Substitutions in a minibinder against RimI

The target is the ribosomal-protein-alanine N-acetyltransferase RimI from Chloroflexus.

Target sequence: MREDDIPAVQVIERQSQMTPWSAQTYRREIQNRQACRYVVARADTRPPNGTPPQPDYPLLLRMLQRLGLIGPSPDQRALIVGYGGIWLNETSGHITTIAVAPPHRRRGVGELILNALIDGAYELNAQYLSLEVRVSNLTAQRLYLKYGFRPVGQRAHYYIDNQEDALVMWTDPITTTSYKERLRELRRQLYERLRQQADQVVADNPSSGPSVG

Starting binder sequence: GIKMKFKVQELEIDARVEPIEIGGRKYLIALMLVRELGSKINTPIPLNLMLPYDMSEEEAKEEVREYIEQLLR

Predicted structure:
Amino acid sequence: MREDDIPAVQVIERQSQMTPWSAQTYRREIQNRQACRYVVARADTRPPNGTPPQPDYPLLLRMLQRLGLIGPSPDQRALIVGYGGIWLNETSGHITTIAVAPPHRRRGVGELILNALIDGAYELNAQYLSLEVRVSNLTAQRLYLKYGFRPVGQRAHYYIDNQEDALVMWTDPITTTSYKERLRELRRQLYERLRQQADQVVADNPSSGPSVG
Amino acid sequence: GIKMKFKVQELEIDARVEPIEIGGRKYLIALMLVRELGSKINTPIPLNLMLPYDMSEEEAKEEVREYIEQLLR
């Protein structure tokens, strides 16, 4: 995440039921390389070879481009579709945020961000991962369970907007060979699933052309 | 905490700034009530904003002002 990304990140933040951060808060977090890592997911596309057919359905093409599943023009590199952050808190990499723009949800973007934050945790020499998640956010909880997070507590009335409880989740040590092998397999499965989604989108929308990256 | 009251266009912002700790980290939170001047509907809108812990009163006021100005664009 760069300082120029902050306005687009703040748009996603507003769409995600979070307490908003000032631009200065983001700047200081980005600058604190000893204790923080912040990442963005970008829709980056390249022009297909040849002249692709234009769809009669501009909305569908826009959705597919925003999902990052097809190769739009190179001038669309600045489209931010999600972001996340992690802090080093003593020995724990504490995931502060994973947020995905509404059109890009449930397409593996959140899982990609989680993987980038886990890499950030290793760069910060964290031994564990931790987070809070809404008790109602079952989709996020399933993702975290898949990556080895387990419930260890609950915080009453944690979220200011609706007084919702937070589920507190921690991993076992991430520094073990066992966890690293689990992570490698989860990443392999993620990239396979994303490749299959990209192939299915191209097959369902032939106007995107035959370009393969 | 810090208290502040000021205007942005036709809005009056009444805010208090308090320390908060999240995940072992310290921040300031601006707890704002925003109301439209000259409106017969006088229900304030609550807004929150997370600020760096080490901001002065003057820096916090300017950051809150800038945030509200961005929301009005």

All structures and binding outcomes here are computed predictions, not measurements.

Step 1. Problem: Binder Ile22, on strand 2, grazes target Trp87 and Tyr158, while binder Arg25, on strand 3, rests against that tryptophan. Is the I22V/R25L variant predicted to bind more strongly? Solution: No, it appears to bind more weakly than the start, which remains the running best. The variant cannot be placed reliably on the target, so contacts offer no explanation, and neither substitution can be singled out.

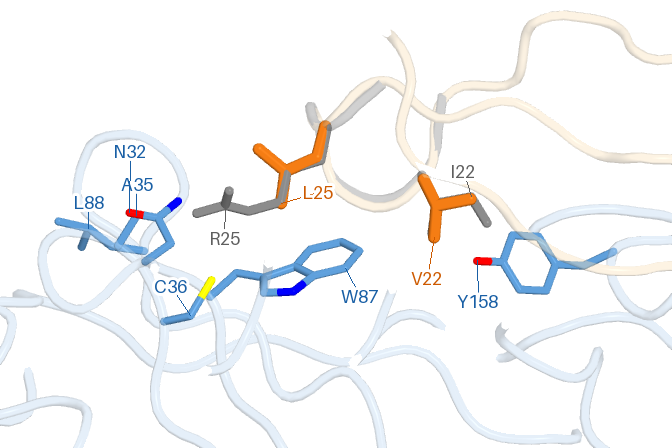
R25L and I22V overlaid on the earlier pose, with old side chains gray, new ones orange, and target residues, including Trp87 and Tyr158, blue. Only one of the repeated predictions is pictured each time, with dashes for its possible hydrogen bonds; the text goes by what most predictions agree on, which may be fewer bonds.

Step 2. Problem: Binder Glu36, on strand 3, has no lasting contact with the target. Assume E36F is introduced. Is binding predicted to drop? Solution: No, it is predicted to rise, and E36F is carried forward. Phe36 lies against Leu59, Leu60 and Met63 of a target helix, a hydrophobic patch that probably suits an aromatic ring better than a carboxylate. Elsewhere, binder Ile22 settles against target Tyr158, and binder Tyr27 leaves target Trp87.

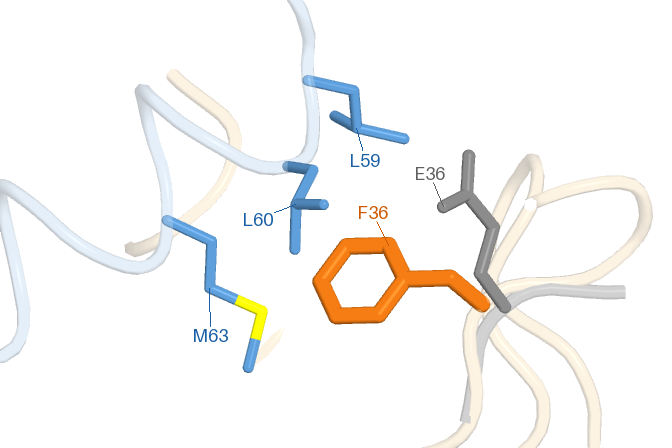
E36F beside target Leu59, Leu60 and Met63, with the old binder overlaid on the new pose.

Step 3. Problem: Binder Pro52, in a loop, sits against target Gln24, Thr25 and Arg28; Gln70, in the binder's helix, hydrogen-bonds to target Gln10. Is P52Q/Q70N predicted to be a stronger or weaker binder than the running best? Solution: Weaker. Gln52 adds hydrogen bonds to target Gln24 and Arg28, but Asn70 trades target Gln10 for a backbone bond to target Arg66. Binder Tyr27, Met50 and Glu63 also lose contacts around target Ser22 to Thr25, suggesting a poorer fit despite the new bonds.

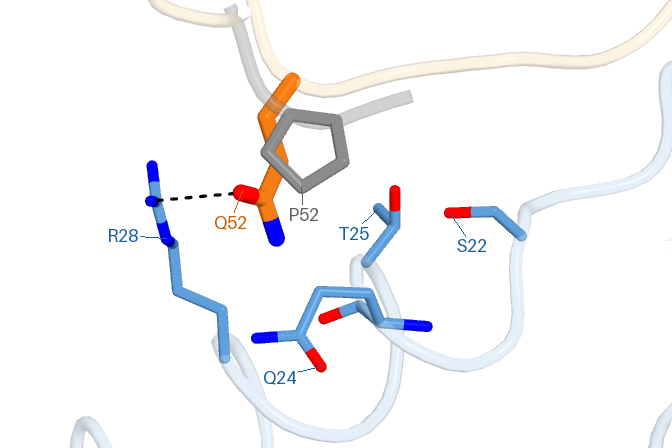
P52Q with target Ser22, Gln24, Thr25 and Arg28.

Step 4. Problem: Glu63, in the binder's helix, hydrogen-bonds to target Ser22 and the backbone of target Ala23 and Gln24. Does E63M disrupt the modelled association? Solution: Yes, severely, and no dependable bound arrangement emerges. The carboxylate probably caps the exposed backbone amides at the start of a target helix, a job for which methionine is poorly equipped.

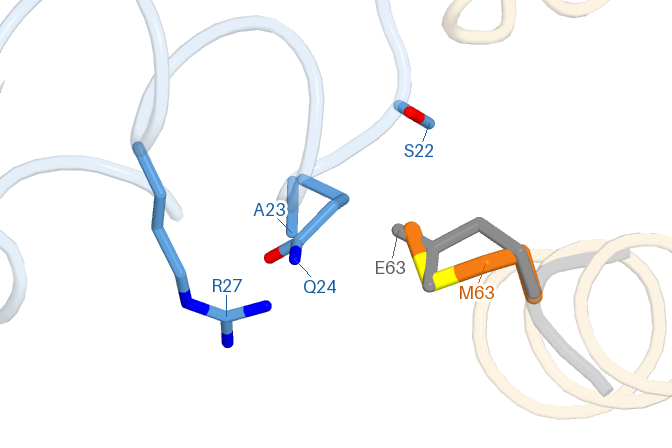
E63M overlaid on the earlier pose, near target Ser22, Ala23 and Gln24.

Step 5. Problem: Binder Ser39, in a loop, has no regular target partner, and binder Asn48, on strand 4, brushes target Thr19, Pro20 and Ile160. How does S39T/N48T compare with the running best in predicted affinity? Solution: It falls short. Thr39 still has no partner, and Thr48 brushes only target Thr19 and Pro20. Such small contact changes do not explain the decline.

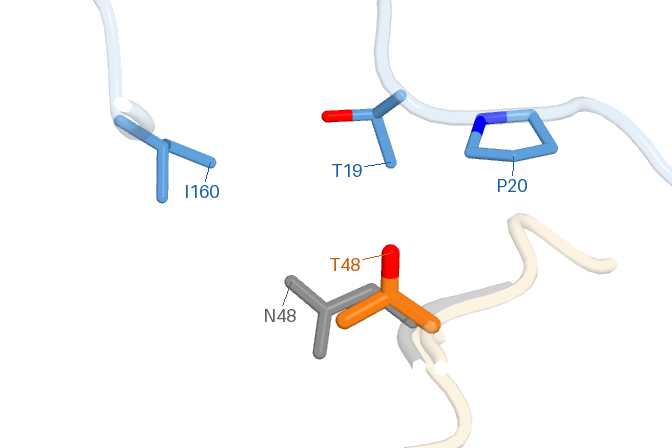
N48T with target Thr19, Pro20 and Ile160.

Step 6. Problem: The binder's terminal Arg73 hydrogen-bonds through its backbone to target Arg66. Does R73Q improve predicted recognition of the target? Solution: No, recognition is essentially unaffected, and Arg73 stays. Gln73 makes the same backbone bond, which suggests the side chain matters little.

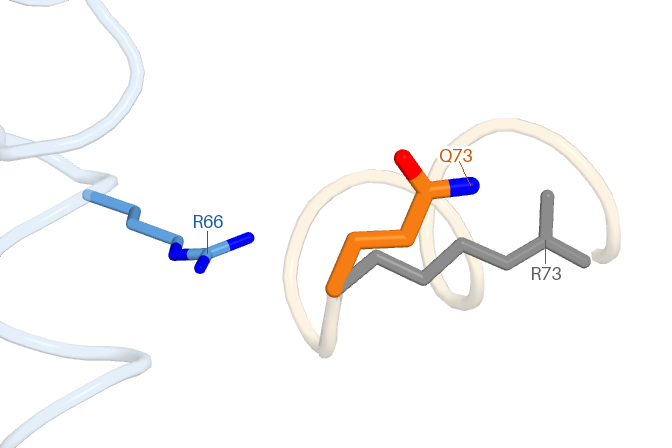
R73Q beside target Arg66.

Step 7. Problem: Gln70, in the binder's helix, hydrogen-bonds to target Gln10. Is the Q70H variant predicted to bind more strongly? Solution: No, it appears to bind far more weakly, and its position on the target is uncertain. Glutamine's reach and bonding geometry may be needed, which would also fit the shorter asparagine losing this bond in step 3.

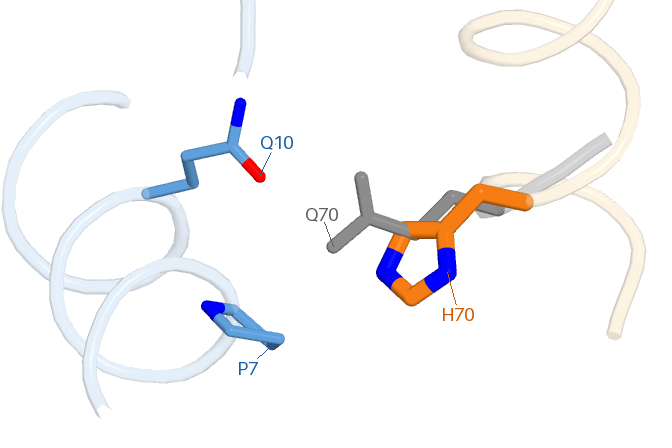
Q70H overlaid on the earlier pose, near target Pro7 and Gln10.

Step 8. Problem: Binder Met55, in a loop, leans on target Gln24. Assume M55F is introduced. Is binding predicted to drop? Solution: No, it is predicted to rise, and M55F joins the running best. Phe55 keeps the same partner, while binder Leu72 gains contact with target Met63. A flat, rigid ring may cover the glutamine better than flexible methionine does.

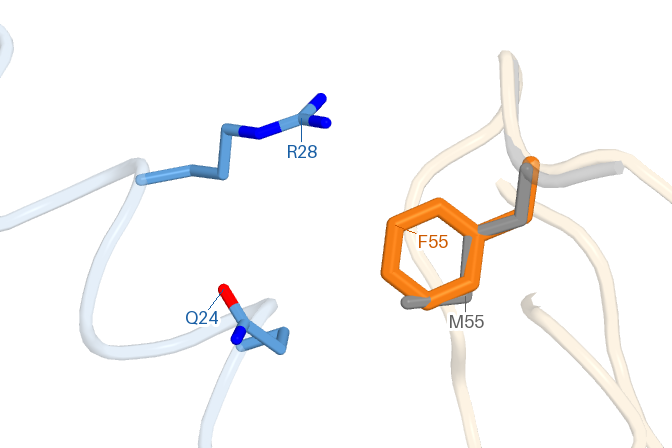
M55F with target Gln24 and Arg28.

Step 9. Problem: Binder Arg25 now forms a salt bridge with target Glu29 while lying on target Trp87. Leu72, in the binder's helix, touches target Leu59 and Met63, and its backbone bonds to target Arg62. Is R25K/L72D predicted to bind more strongly or more weakly than the running best? Solution: More weakly. Lys25 preserves both interactions, whereas Asp72 holds none. A charge beside the hydrophobic patch is the likelier cause, though the substitutions are not tested separately.

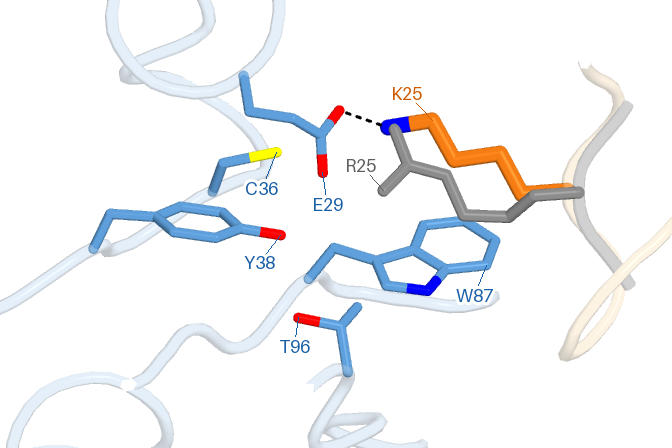
R25K with target residues including Glu29 and Trp87.

Step 10. Problem: Binder Arg73 offers its backbone to target Arg66. Does R73G disrupt the modelled association? Solution: No, association is about the same, and the running best stands. Gly73 only skims target Arg66, but the backbone of binder Leu71 picks up a bond to it, perhaps compensating.

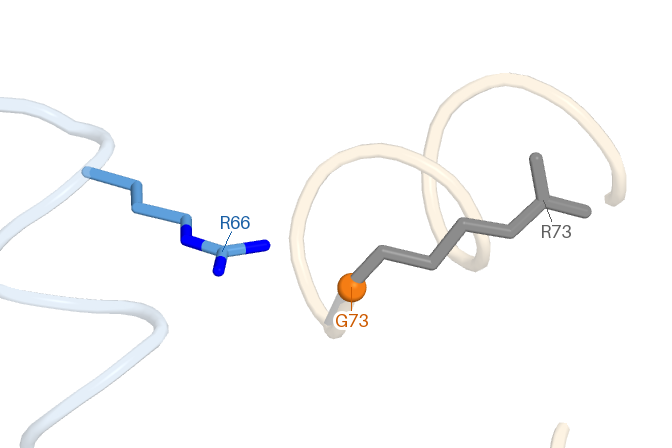
R73G beside target Arg66.

Step 11. Problem: Binder Ile29, on strand 3, lightly contacts target Thr19 and Ile160; binder Pro52 sits against target Gln24, Thr25 and Arg28. How does I29W/P52N compare with the running best in predicted affinity? Solution: It falls far short. Trp29 presses on target Ile160, Asn52 hydrogen-bonds to target Thr25 but leaves Gln24, and binder Met50 loses its packing against target Pro20. Proline's rigidity may matter, consistent with step 3, but tryptophan's bulk could also be responsible.

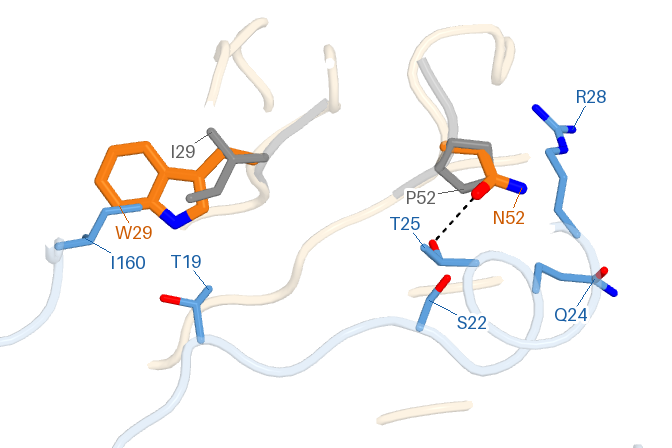
P52N and I29W with target residues including Thr19, Thr25, Arg28 and Ile160.

Step 12. Problem: Binder Glu63 hydrogen-bonds to target Ser22, Ala23 and Gln24, and binder Arg73 to target Arg66. Does E63Y/R73Q improve predicted recognition? Solution: No, recognition worsens greatly, leaving no trustworthy picture of the complex. Since R73Q alone is neutral in step 6, E63Y is the probable cause: like methionine, tyrosine removes the carboxylate thought to cap the target helix.

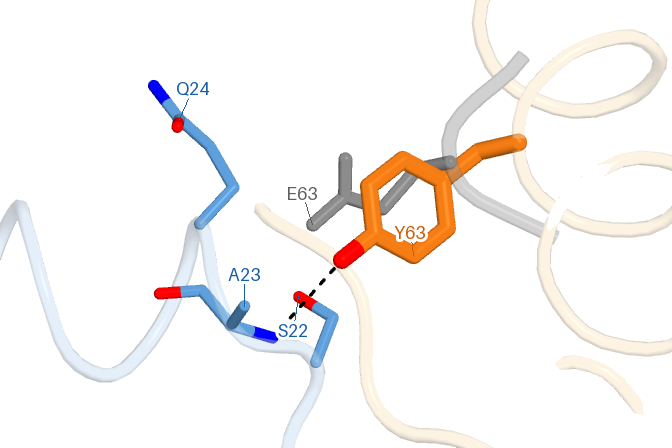
E63Y with target Ser22, Ala23 and Gln24.

Step 13. Problem: Tyr67, in the binder's helix, makes only glancing contact with target Gln10, Arg14 and Pro20. Is the Y67F variant predicted to bind more strongly? Solution: No, it appears to bind far more weakly. Phe67 rests on target Pro20, while binder Leu72 loses target Arg62 and Met63. The hydroxyl may suit these partly polar surroundings, but the contacts hardly account for so large a loss.

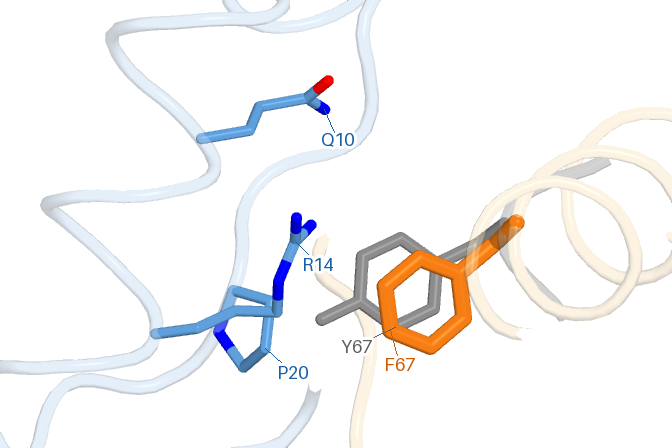
Y67F with target Gln10, Arg14 and Pro20.

Step 14. Problem: Binder Glu10, in a loop, lies against target Leu59. Assume E10K is introduced. Is binding predicted to drop? Solution: No, it is predicted to stay level, and Glu10 is retained. Lys10 finds no lasting partner; binder Tyr67 gains packing with target Pro20, while binder Ile20, Val34 and Leu47 lose contacts. Tolerance of a reversed charge suggests that this position contributes little.

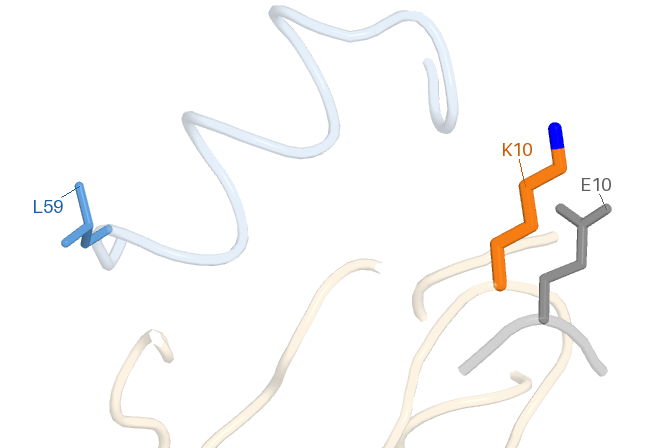
E10K beside target Leu59.

Step 15. Problem: On binder strand 2, Ile20 touches target Ile160, and Ile22 touches target Tyr158. Is I20Y/I22F predicted to be a stronger or weaker binder than the running best? Solution: Stronger, and both substitutions are carried forward. Phe22 spans target Tyr158 and Tyr159, while Tyr20 only grazes target Tyr158 and Ile160. Broader aromatic packing plausibly outweighs losses elsewhere, including binder Glu63's hydrogen bond to target Ser22, but the credit belongs to the pair.

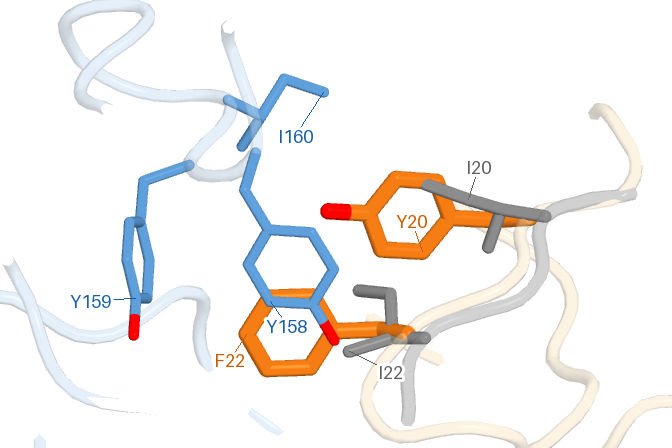
I22F and I20Y with target Tyr158, Tyr159 and Ile160.

Step 16. Problem: Binder Asn42 sits in a loop without persistent target contact. Does N42K disrupt the modelled association? Solution: No, association is essentially unaffected, and the running best is unchanged. Lys42 likewise engages nothing, presumably because it lies outside the interface.

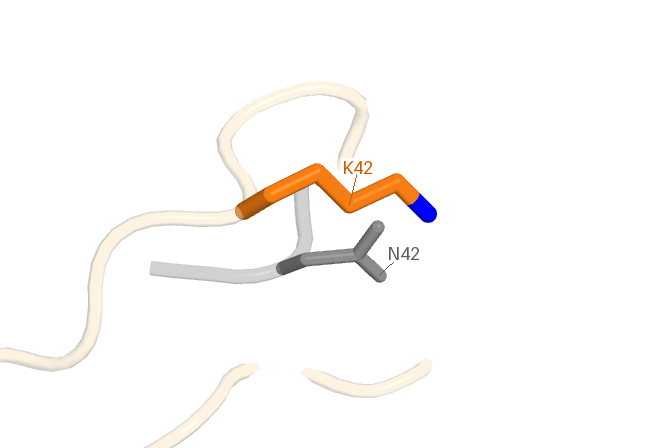
N42K, with no target residue close enough to draw.

Step 17. Problem: Binder Glu10 still rests on target Leu59. How does E10T compare with the running best in predicted affinity? Solution: It matches closely and is not adopted. Thr10 merely brushes that leucine, suggesting, as lysine does, that the contact is dispensable.

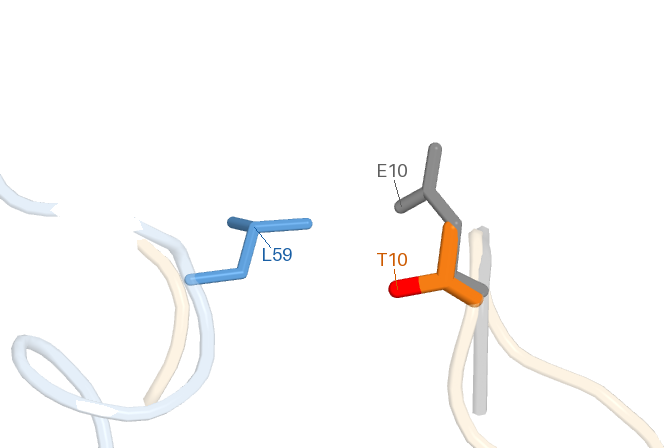
E10T beside target Leu59.

Step 18. Problem: Leu71, in the binder's helix, nestles against target Arg14 and Leu67. Does L71Q improve predicted recognition? Solution: No, recognition worsens. Gln71 hydrogen-bonds to target Arg14, and binder Glu63 regains its bond to target Ser22. However, Gln71 leaves target Leu67, binder Glu10 and Phe36 lose target Leu59, and binder Val34 loses target Met63. The added bonds apparently cannot repay the lost hydrophobic packing.

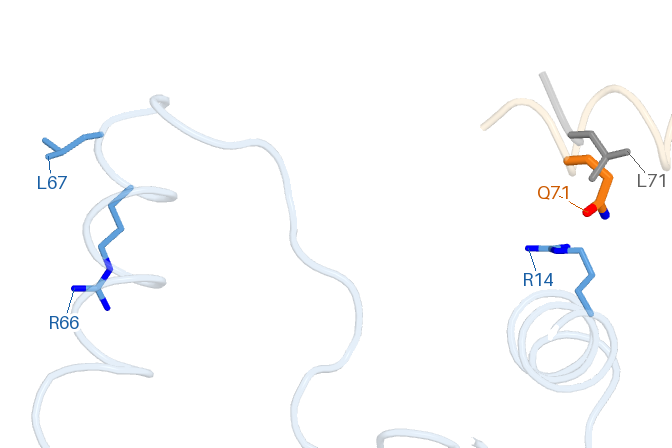
L71Q with target Arg14, Arg66 and Leu67.

The best design overall carries E36F, M55F, I20Y and I22F. It is predicted to bind far better than the start, with a confidently modelled interface.

Final binder sequence: GIKMKFKVQELEIDARVEPYEFGGRKYLIALMLVRFLGSKINTPIPLNLMLPYDFSEEEAKEEVREYIEQLLR

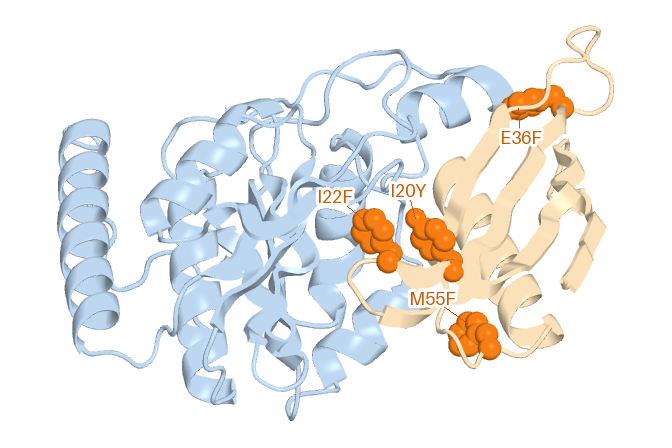
The whole final complex, with the target pale blue, the binder pale orange, and side chains that differ from the start as orange spheres.

What, then, does this target want? The predictions favor hydrophobic side chains against the target helix running from Leu59 to Leu67, notably binder Phe36, Leu71 and probably Leu72. They also favor phenylalanine at binder position 55, over target Gln24, and the binder pair Tyr20 and Phe22 beside target Tyr158 to Ile160.

Around target Pro20 to Glu29, the favored design keeps the backbone hydrogen bonds of binder Met50, the carboxylate of binder Glu63 and the rigid binder Pro52. Binder Arg25 and Asp54 form salt bridges with target Glu29 and Arg28, respectively, though no step isolates their value. Binder Tyr67 and Gln70 are also best kept: neither is prominent in the final interface, yet a single substitution at either sharply lowers predicted binding.

The predictions argue against removing the carboxylate at binder position 63, putting polar groups against the hydrophobic helix, or trading packing for extra hydrogen bonds. Binder positions 10, 42 and 73 tolerate the substitutions tried but gain nothing from them.